# A minibinder against a Paenibacillus HAD-IIIC family phosphatase

A tryptophan on a β-strand marks the site on this target, a HAD-IIIC family phosphatase from Paenibacillus. The 78-residue starting binder pairs its second strand with that strand and lays its first helix over the neighboring hydrophobic side chains. All structures and binding outcomes here are computed predictions, with no experimental measurements behind them.

Target sequence: MEKLKDIKCIVWDLDHTIWDGVLLESADVQLKPGLKEVIEKLDQRGILHSVASKNDAELAWAKLNELGIAEYFLYPEIHWDTKSVSVQRIQQNINIGMDAICPGEQGVYC

Starting binder: QLSASQLEVYAILADFMAANGGSMRLYALEDEDGNVLIVPKDPDNDPDPEDLASIPGMPELSDEEYERIEAEWQRRRQ

The two are predicted to dock like this:
């Protein structure tokens, strides 16, 4: 069937997904092969990115900045609650962000 | 209907999955407006597999959907 759904956002995990290994076991994690290129290509096509990860928020965010990719992630959810709560909150925030209209129309924010 | 540019988005994601051993699974959460969040997950490195199961209405992509993605990915690699 031709029923592949239209993607608006990718919600990434960190450990074993964005990088090899587990940040809290080794701070020297490396981006998985091709990860940055995929994020850039999808961003160029208008695909949003976010993070849902059970992790230490300050250490994980610092690592994402060190790796040069933190700027791609909207509404990151990095904490120890269930990922289900995180994913649903990201979905809600993506939808609110699309509806939030300052004096410009079409979701453009100045 | 799904456009060719959306199938390309899935194929770009498939490049990442293939570069990383091909074990990633894709879960799709659709809202009432048809917007989809894709959640990639590596089941071999998931210490809490029931976590994703707690999200109502977020099924893994079907075999048919994976087959379409694979076909487009192969086409683009020629």
């Amino acid at each position: 069937m031709e029923k592949l759904k239209d993607i608006k956002c990718i919600v990434w995990d960190l450990d074993h997904t964005i990088w090899d290994g587990v940040l809290l076991e080794s701070a020297d994690v490396q981006l998985k092969p091709g990860l940055k290129e995929v994020i850039e290509k999808l961003d160029q096509r208008g695909i949003l990115h976010s993070v849902a990860s059970k992790n230490d928020a300050e250490l994980a965010w610092a690592k994402l900045n060190e790796l040069g990719i933190a700027e791609y992630f909207l509404y990151p959810e990095i904490h120890w609650d269930t990922k289900s709560v995180s994913v649903q909150r990201i979905q809600q925030n993506i939808n609110i962000g699309m509806d939030a209209i300052c004096p410009g129309e079409q979701g453009v924010y100045c | 209907q799904l456009s060719a540019s959306q199938l390309e988005v899935y194929a770009i994601l498939a490049d990442f999955m293939a570069a990383n051993g091909g074990s990633m699974r894709l879960y799709a959460l659709e809202d009432e407006d048809g917007n989809v969040l894709i959640v990639p997950k590596d089941p071999d490195n998931d210490p809490d597999p029931e976590d994703l199961a707690s999200i109502p209405g977020m099924p893994e992509l079907s075999d048919e959907e994976y087959e379409r993605i694979e076909a487009e990915w192969q086409r683009r690699r020629q």

Each round mutates the working design, the best binder so far, and is compared with it. Target residues are labeled as such; all others are the binder's.

## The paired strand and its surroundings

In round 1, Leu37→Phe/Pro40→Tyr/Met58→Ile/Glu65→Gly appears in the predictions to compromise binding severely. On the paired strand, Phe37 reaches target Ile94 but gives up the leucine's contacts with target Val11 and Ile90. Tyr40 adds backbone hydrogen bonds yet leaves target Ile10, and Phe16 loses target Trp12. Ile58 and Gly65, farther along the chain, make little or no contact. The larger rings may fit poorly, though no mutation is tested alone.

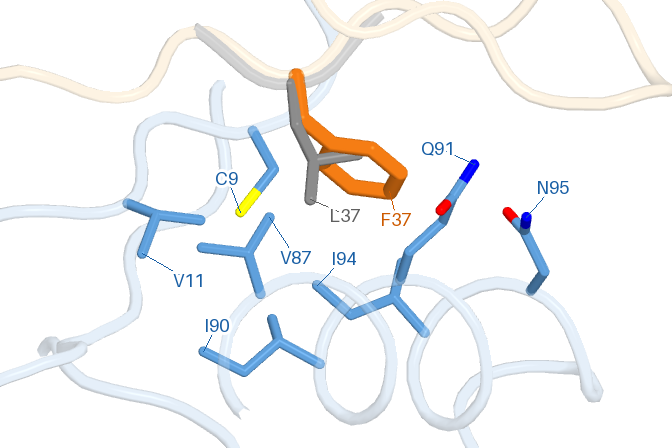
Leu37→Phe near target Cys9, Val11, Ile90, Gln91 and Ile94, with the old side chain gray, the new one orange and target residues blue. Only one of the repeated predictions is pictured each time, with dashes for its possible hydrogen bonds; the discussion ignores those that don't recur across predictions.

In round 2, Val36→Ile/Asn45→Lys leaves the binder's predicted hold on the target tighter. Ile36 still packs against target Ile7 and trades side-chain contact with target Lys5 for Asp6. It loses a backbone bond to target Cys9, while Gly34 gains one to target Asp6. Loop residue Lys45 meets target His16, as the asparagine did, and salt bridges form from Asp33 to target Lys3 and Asp51 to target Lys54. The longer branched side chain may seat the strand better. Both mutations enter the working design.

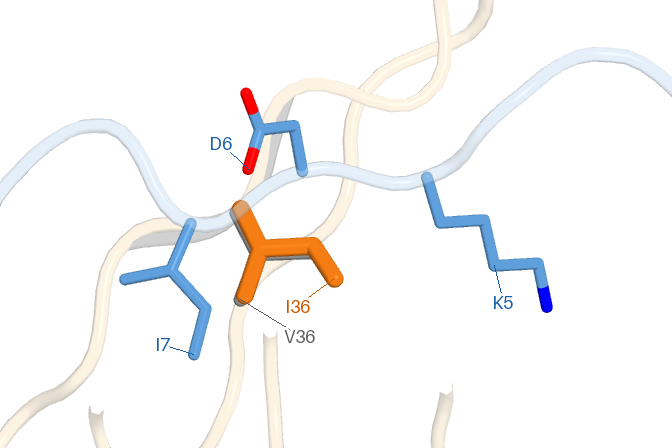
Val36→Ile beside target Lys5, Asp6 and Ile7.

Following Val9→Thr/Pro40→Val in round 3, the target is predicted to be bound less well than by the working design. Thr9, in the first helix, keeps target Ile7 and Ile47 but loses Leu42. Valine supplies the backbone NH that proline lacks, and position 40 now bonds with target Val11 and Asp13, but it no longer touches target Ile10. The binder's Lys41 also approaches target Lys83, a potentially repulsive pairing.

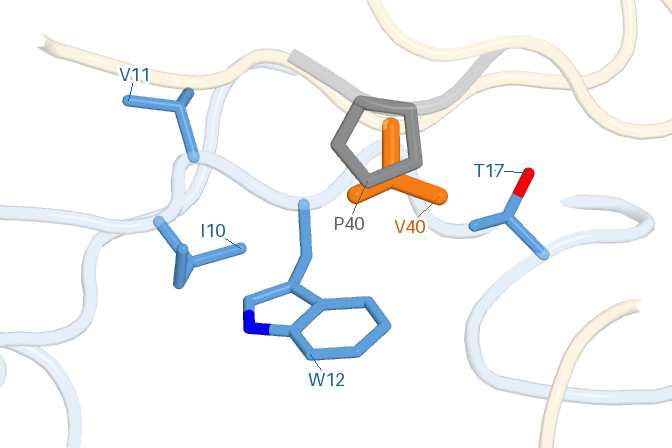
Pro40→Val with target Ile10, Val11, Trp12 and Thr17.

The round 4 change, Gln6→Glu/Asp15→Pro/Glu30→Val/Ile36→Val, greatly hurts predicted binding. The binder shifts on the target, Val36 loses steady contact, and Val30 cannot keep the glutamate's salt bridge to target Lys5. Glu6 still meets target Ile7. Pro15 may distort the first helix, which would fit Leu13 leaving target Trp12 and Leu42.

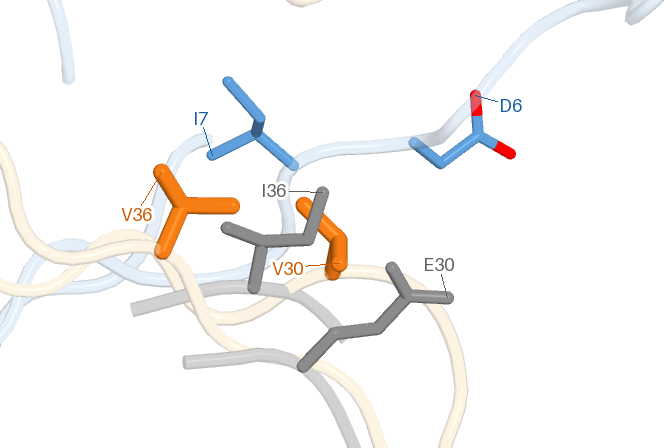
Ile36→Val and Glu30→Val near target Asp6 and Ile7, with the old binder laid onto the new pose.

## The first helix and the sheet

The Asn20→Leu/Leu29→Phe variant of round 5 is predicted to bind much less tightly than the working design. Leu20 stays against target Lys32 but lacks the amide that hydrogen-bonds to the backbone of target Pro33. In the first strand, Phe29 moves from target Gln91 to Val87, and Met24 loses target Thr17. Added hydrophobic surface apparently fails to make up for these losses.

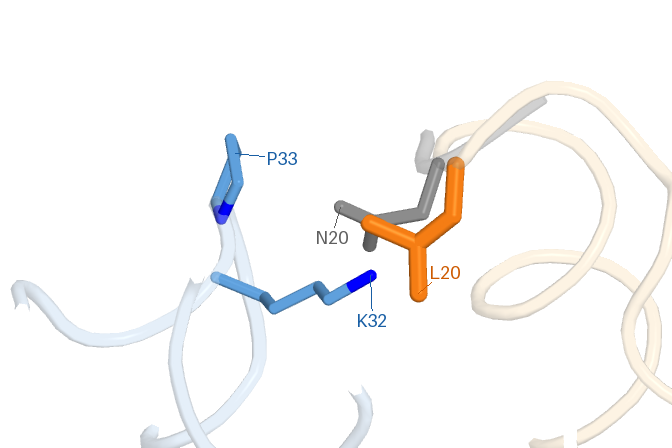
Asn20→Leu next to target Lys32 and Pro33.

In round 6, Val9→Thr/Leu37→Ile/Ile38→Val/Lys41→Ala appears in the predictions to boost binding. Thr9 again loses target Leu42, but this time hydrogen-bonds to target Arg45, and Ser5 bonds to target Asp6. Ile37 keeps target Val11 and Gln91 while releasing Cys9 and Ile90. Val38 preserves its predecessor's packing and backbone bonds, and position 41 has no steady contact before or after. The strand preference of β-branched residues may contribute, but the credit cannot be divided. All four mutations are carried forward.

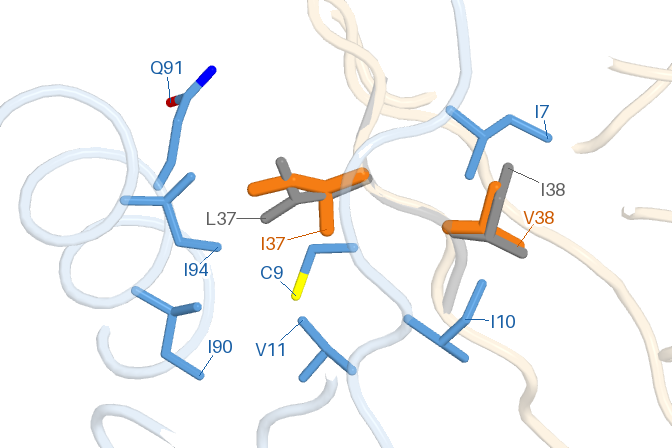
Ile38→Val and Leu37→Ile against target Ile7, Cys9, Ile10, Val11, Ile90 and Gln91.

In round 7, Ser23→Gly/Pro40→Val leaves the predicted hold far looser than the working design's. Val40 again exchanges packing on target Ile10 for backbone bonds and contact with target Thr17, and Thr9 loses its bond to target Arg45. Loop position 23 makes no steady contact in either form, so any cost of glycine is presumably indirect, perhaps through flexibility.

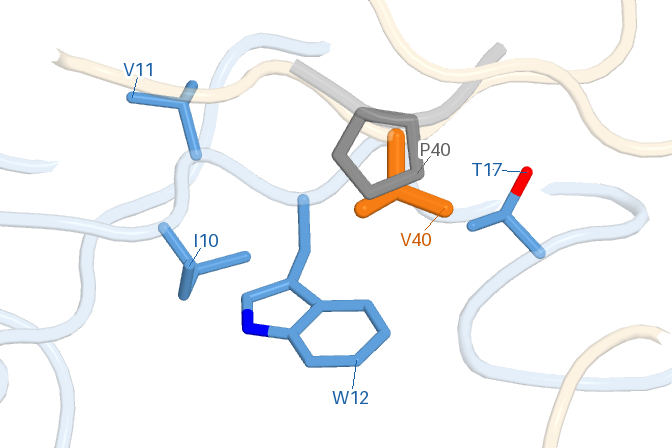
Pro40→Val beside target Ile10, Val11, Trp12 and Thr17.

Following Gln6→Glu/Asn20→Gln/Ile36→Val/Ile37→Leu in round 8, the target is expected to be bound much less well. Glu6 bonds to the backbone of target Asp6 but brings a negative charge close to that acidic residue. Gln20 misses the bond to target Pro33, and Val36 keeps its backbone pairing without packing on target Asp6 or Ile7. Leu37 recovers target Cys9 and Ile90, evidently without rescuing the combination.

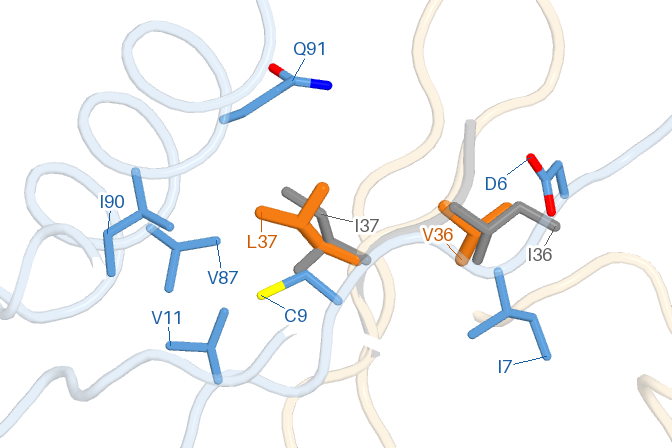
Ile36→Val and Ile37→Leu with target Asp6, Ile7, Cys9, Val11, Ile90 and Gln91.

The round 9 change, Tyr10→Leu/Met24→Ala/Leu29→Met/Asp33→Gln, sharply hurts modelled binding. Leu10 and Met29 retain contact with target Ile7 and Gln91, respectively, and Gln33 stays peripheral. The short Ala24 no longer reaches target Thr17. Gly34 also loses its bond to target Asp6 and Ile37 leaves target Val11, suggesting a less well seated strand.

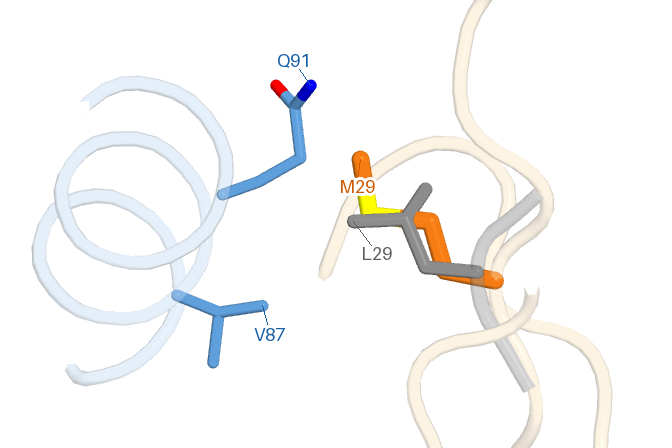
Leu29→Met near target Val87 and Gln91.

## The hydrophobic center

The Leu13→Trp/Phe16→Ile/Asn20→Arg/Asn35→Trp variant of round 10 is expected to bind far less tightly than the working design. Leu13 had rested on target Ile10, Trp12 and Leu42, whereas Trp13 finds no steady contact. Ile16 touches only target Ile10, abandoning the phenylalanine's contacts with target Trp12, Lys32, Leu35 and Val38. Arg20 reaches target Thr17 and Trp35 meets target Lys5, but these outlying contacts probably cannot replace the helix's hydrophobic packing.

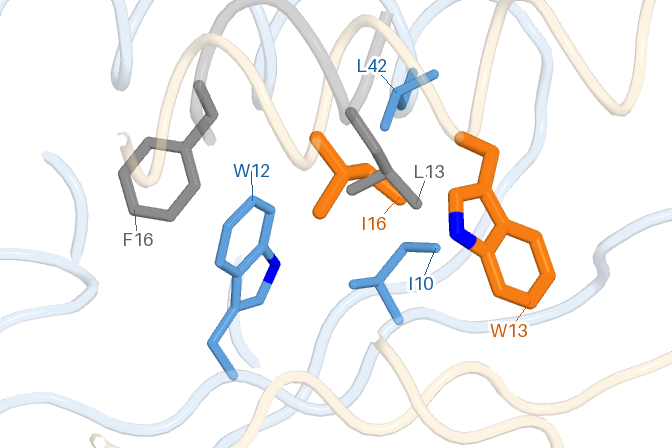
Phe16→Ile and Leu13→Trp near target Ile10, Trp12 and Leu42, with the old binder laid onto the new pose.

In round 11, Tyr10→Arg/Ile37→Val/Val38→Gly/Asp48→Glu appears to compromise predicted binding heavily. Gly38 keeps the backbone bonds but has no side chain to cover target Ile7 and Ile10, and glycine generally destabilizes strands. Loop residue Glu48 loses the aspartate's salt bridge to target Lys54. Val37 keeps the same partners and Arg10 adds a bond to the backbone of target Lys5, making positions 38 and 48 the likelier liabilities.

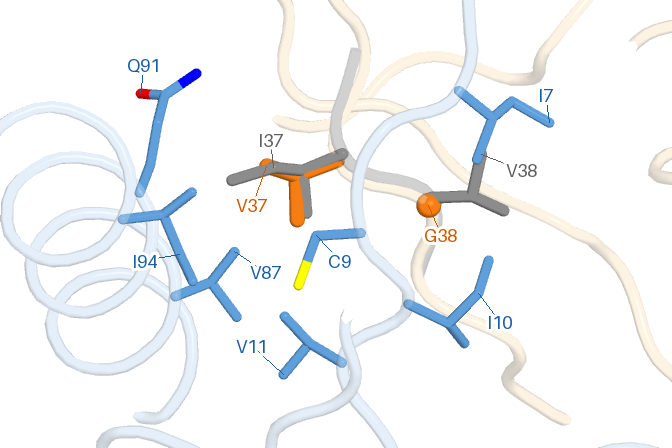
Val38→Gly and Ile37→Val against target Ile7, Ile10, Val11 and Gln91.

In round 12, Pro40→Val/Pro49→Ala leaves the computed hold looser. Val40 repeats its earlier trade, Ala49 in the second helix only grazes target Asp13 and Lys83, and Asp51 loses contacts with target Ser84. Every replacement of Pro40 so far accompanies weaker predicted binding, suggesting that its ring's fit or rigidity outweighs extra backbone bonds, although it is never changed alone.

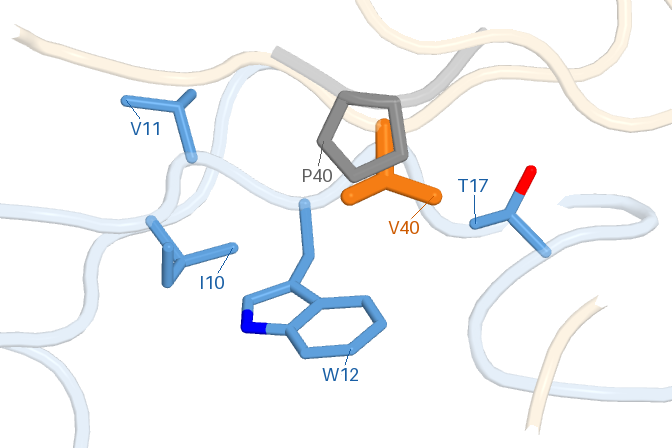
Pro40→Val among target Ile10, Val11, Trp12 and Thr17.

## The edges of the interface

Following Gly34→His/Ile36→Trp in round 13, the target is predicted to be bound far less well than by the working design. His34 loses the glycine's backbone bond to target Asp6. Trp36 remains paired but packs on target Leu4 and Lys5 in place of Asp6 and Ile7. The start of this strand seems poorly suited to such bulk.

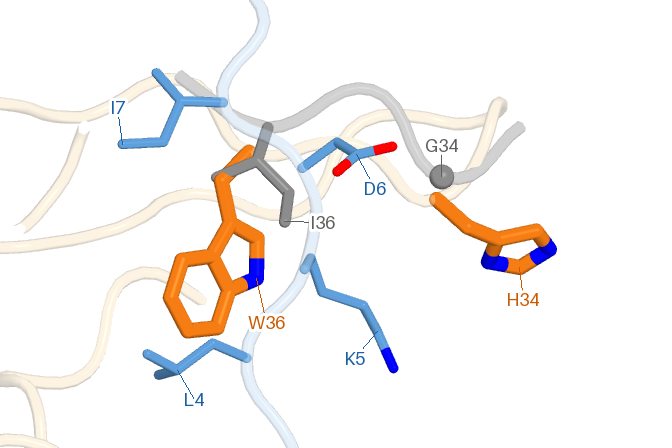
Ile36→Trp and Gly34→His beside target Leu4, Lys5, Asp6 and Ile7.

The round 14 change, Tyr10→Leu/Glu30→Asp/Lys45→Arg/Ile55→Leu, hurts predicted binding greatly. All four positions keep their target partners, and loop residue Leu55 adds target Val87. Elsewhere, Met24 leaves target Thr17, Ser5 switches from target Asp6 to Arg45, and Asp48 loses its salt bridge to target Lys54. The contacts at the mutated positions do not explain so large a drop.

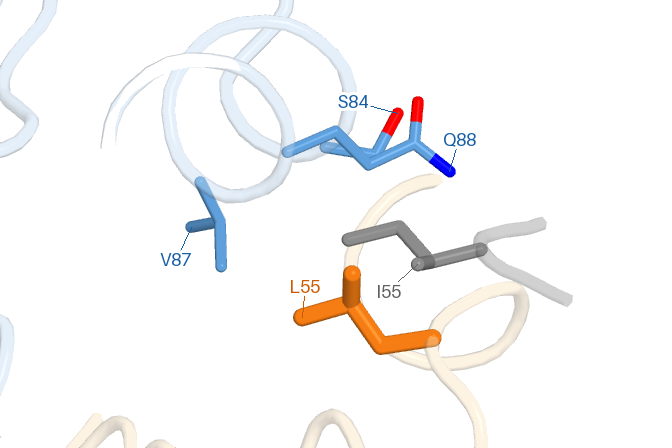
Ile55→Leu near target Ser84, Val87 and Gln88.

The Ile36→Val/Val38→Leu variant of round 15 should, by prediction, bind much less tightly. Val36 packs on target Lys5 instead of Asp6 and Ile7, again pointing to isoleucine as the better fit. Leu38 retains the valine's contacts, so any penalty there may come from its shape or weaker strand preference.

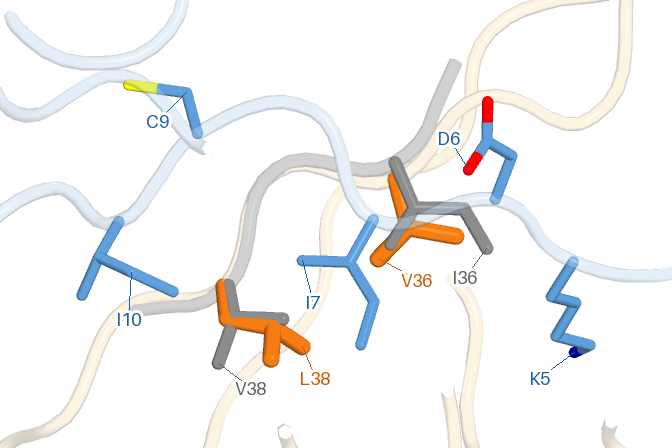
Ile36→Val and Val38→Leu along target Lys5, Asp6, Ile7, Cys9 and Ile10.

In round 16, Asn35→Leu/Met58→Ile appears in the model to compromise binding severely. The binder changes position, with residue 35 moving from target Lys8 to Val11 and Gln91, the partners of Ile37 in the working design. Glu30 loses its salt bridge to target Lys5, Gly34 its bond to target Asp6, and residue 58 its faint contact with target Val87. A hydrophobic residue at 35 may encourage the strand to slip.

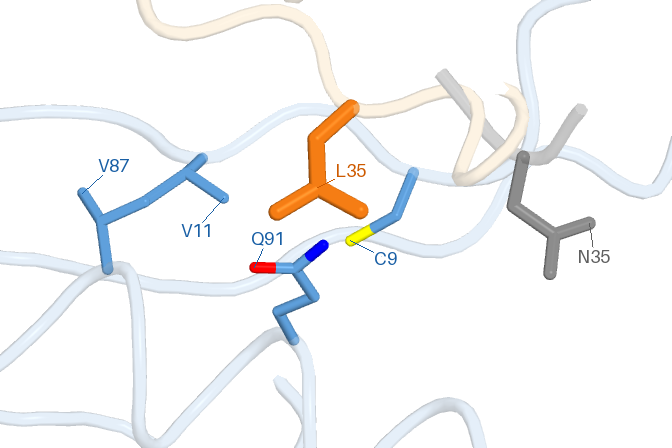
Asn35→Leu near target Cys9, Val11, Val87 and Gln91, with the old binder laid onto the new pose.

In round 17, Gln6→Ser/Asn20→Gln leaves the predicted hold looser than the working design's. Ser6 adds hydrogen bonds to target Asp6 and Ile7, and Gln20 this time keeps the bond to target Pro33. However, Ser5 loses target Asp6, Thr9 loses target Arg45, and Tyr10 leaves target Ile7. The start of the helix seems to rearrange at a net cost.

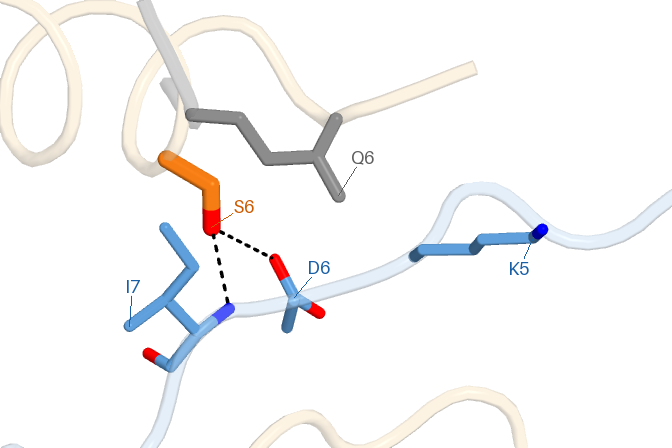
Gln6→Ser beside target Lys5, Asp6 and Ile7.

## What the target wants from a binder

The best design overall is that of round 6, carrying Val9→Thr/Val36→Ile/Leu37→Ile/Ile38→Val/Lys41→Ala/Asn45→Lys. It is predicted to bind better than the starting design, and its interface is modelled with confidence.

Final binder: QLSASQLETYAILADFMAANGGSMRLYALEDEDGNIIVVPADPDKDPDPEDLASIPGMPELSDEEYERIEAEWQRRRQ

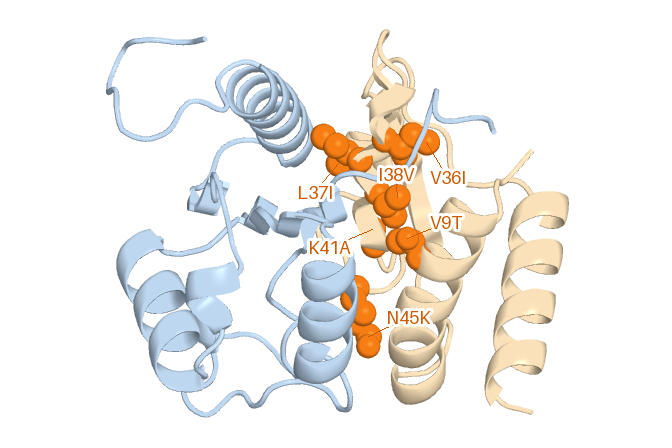
The whole final complex, with the target pale blue, the binder pale orange and side chains that differ from the start shown as orange spheres.

Because mutations always come in groups, preferences at single positions are inferences. The predictions favor a strand paired with target residues 6 to 11, with Gly34 and a polar Asn35 leading into β-branched Ile36, Ile37 and Val38, and with Pro40 against target Ile10 and Trp12. On the first helix they favor aliphatic Ile12 and Leu13 and aromatic Phe16, which together cover target Trp12 and the helical surface of target Leu35, Val38 and Leu42.

Around this center, the favored design uses short polar side chains: Ser5 to target Asp6, Thr9 to target Arg45 and Asn20 to the backbone of target Pro33. Met24 reaches target Thr17, while acidic Glu8, Glu30, Asp46 and Asp48 meet target Arg45, Lys5, Lys83 and Lys54, respectively.

The predictions disfavor variants with bulky rings at 13 or along the paired strand, glycine at 38, a return to valine at 36, proline within the first helix, or an acid at 6 near target Asp6. They also disfavor gaining backbone bonds at the expense of Pro40 and its packing.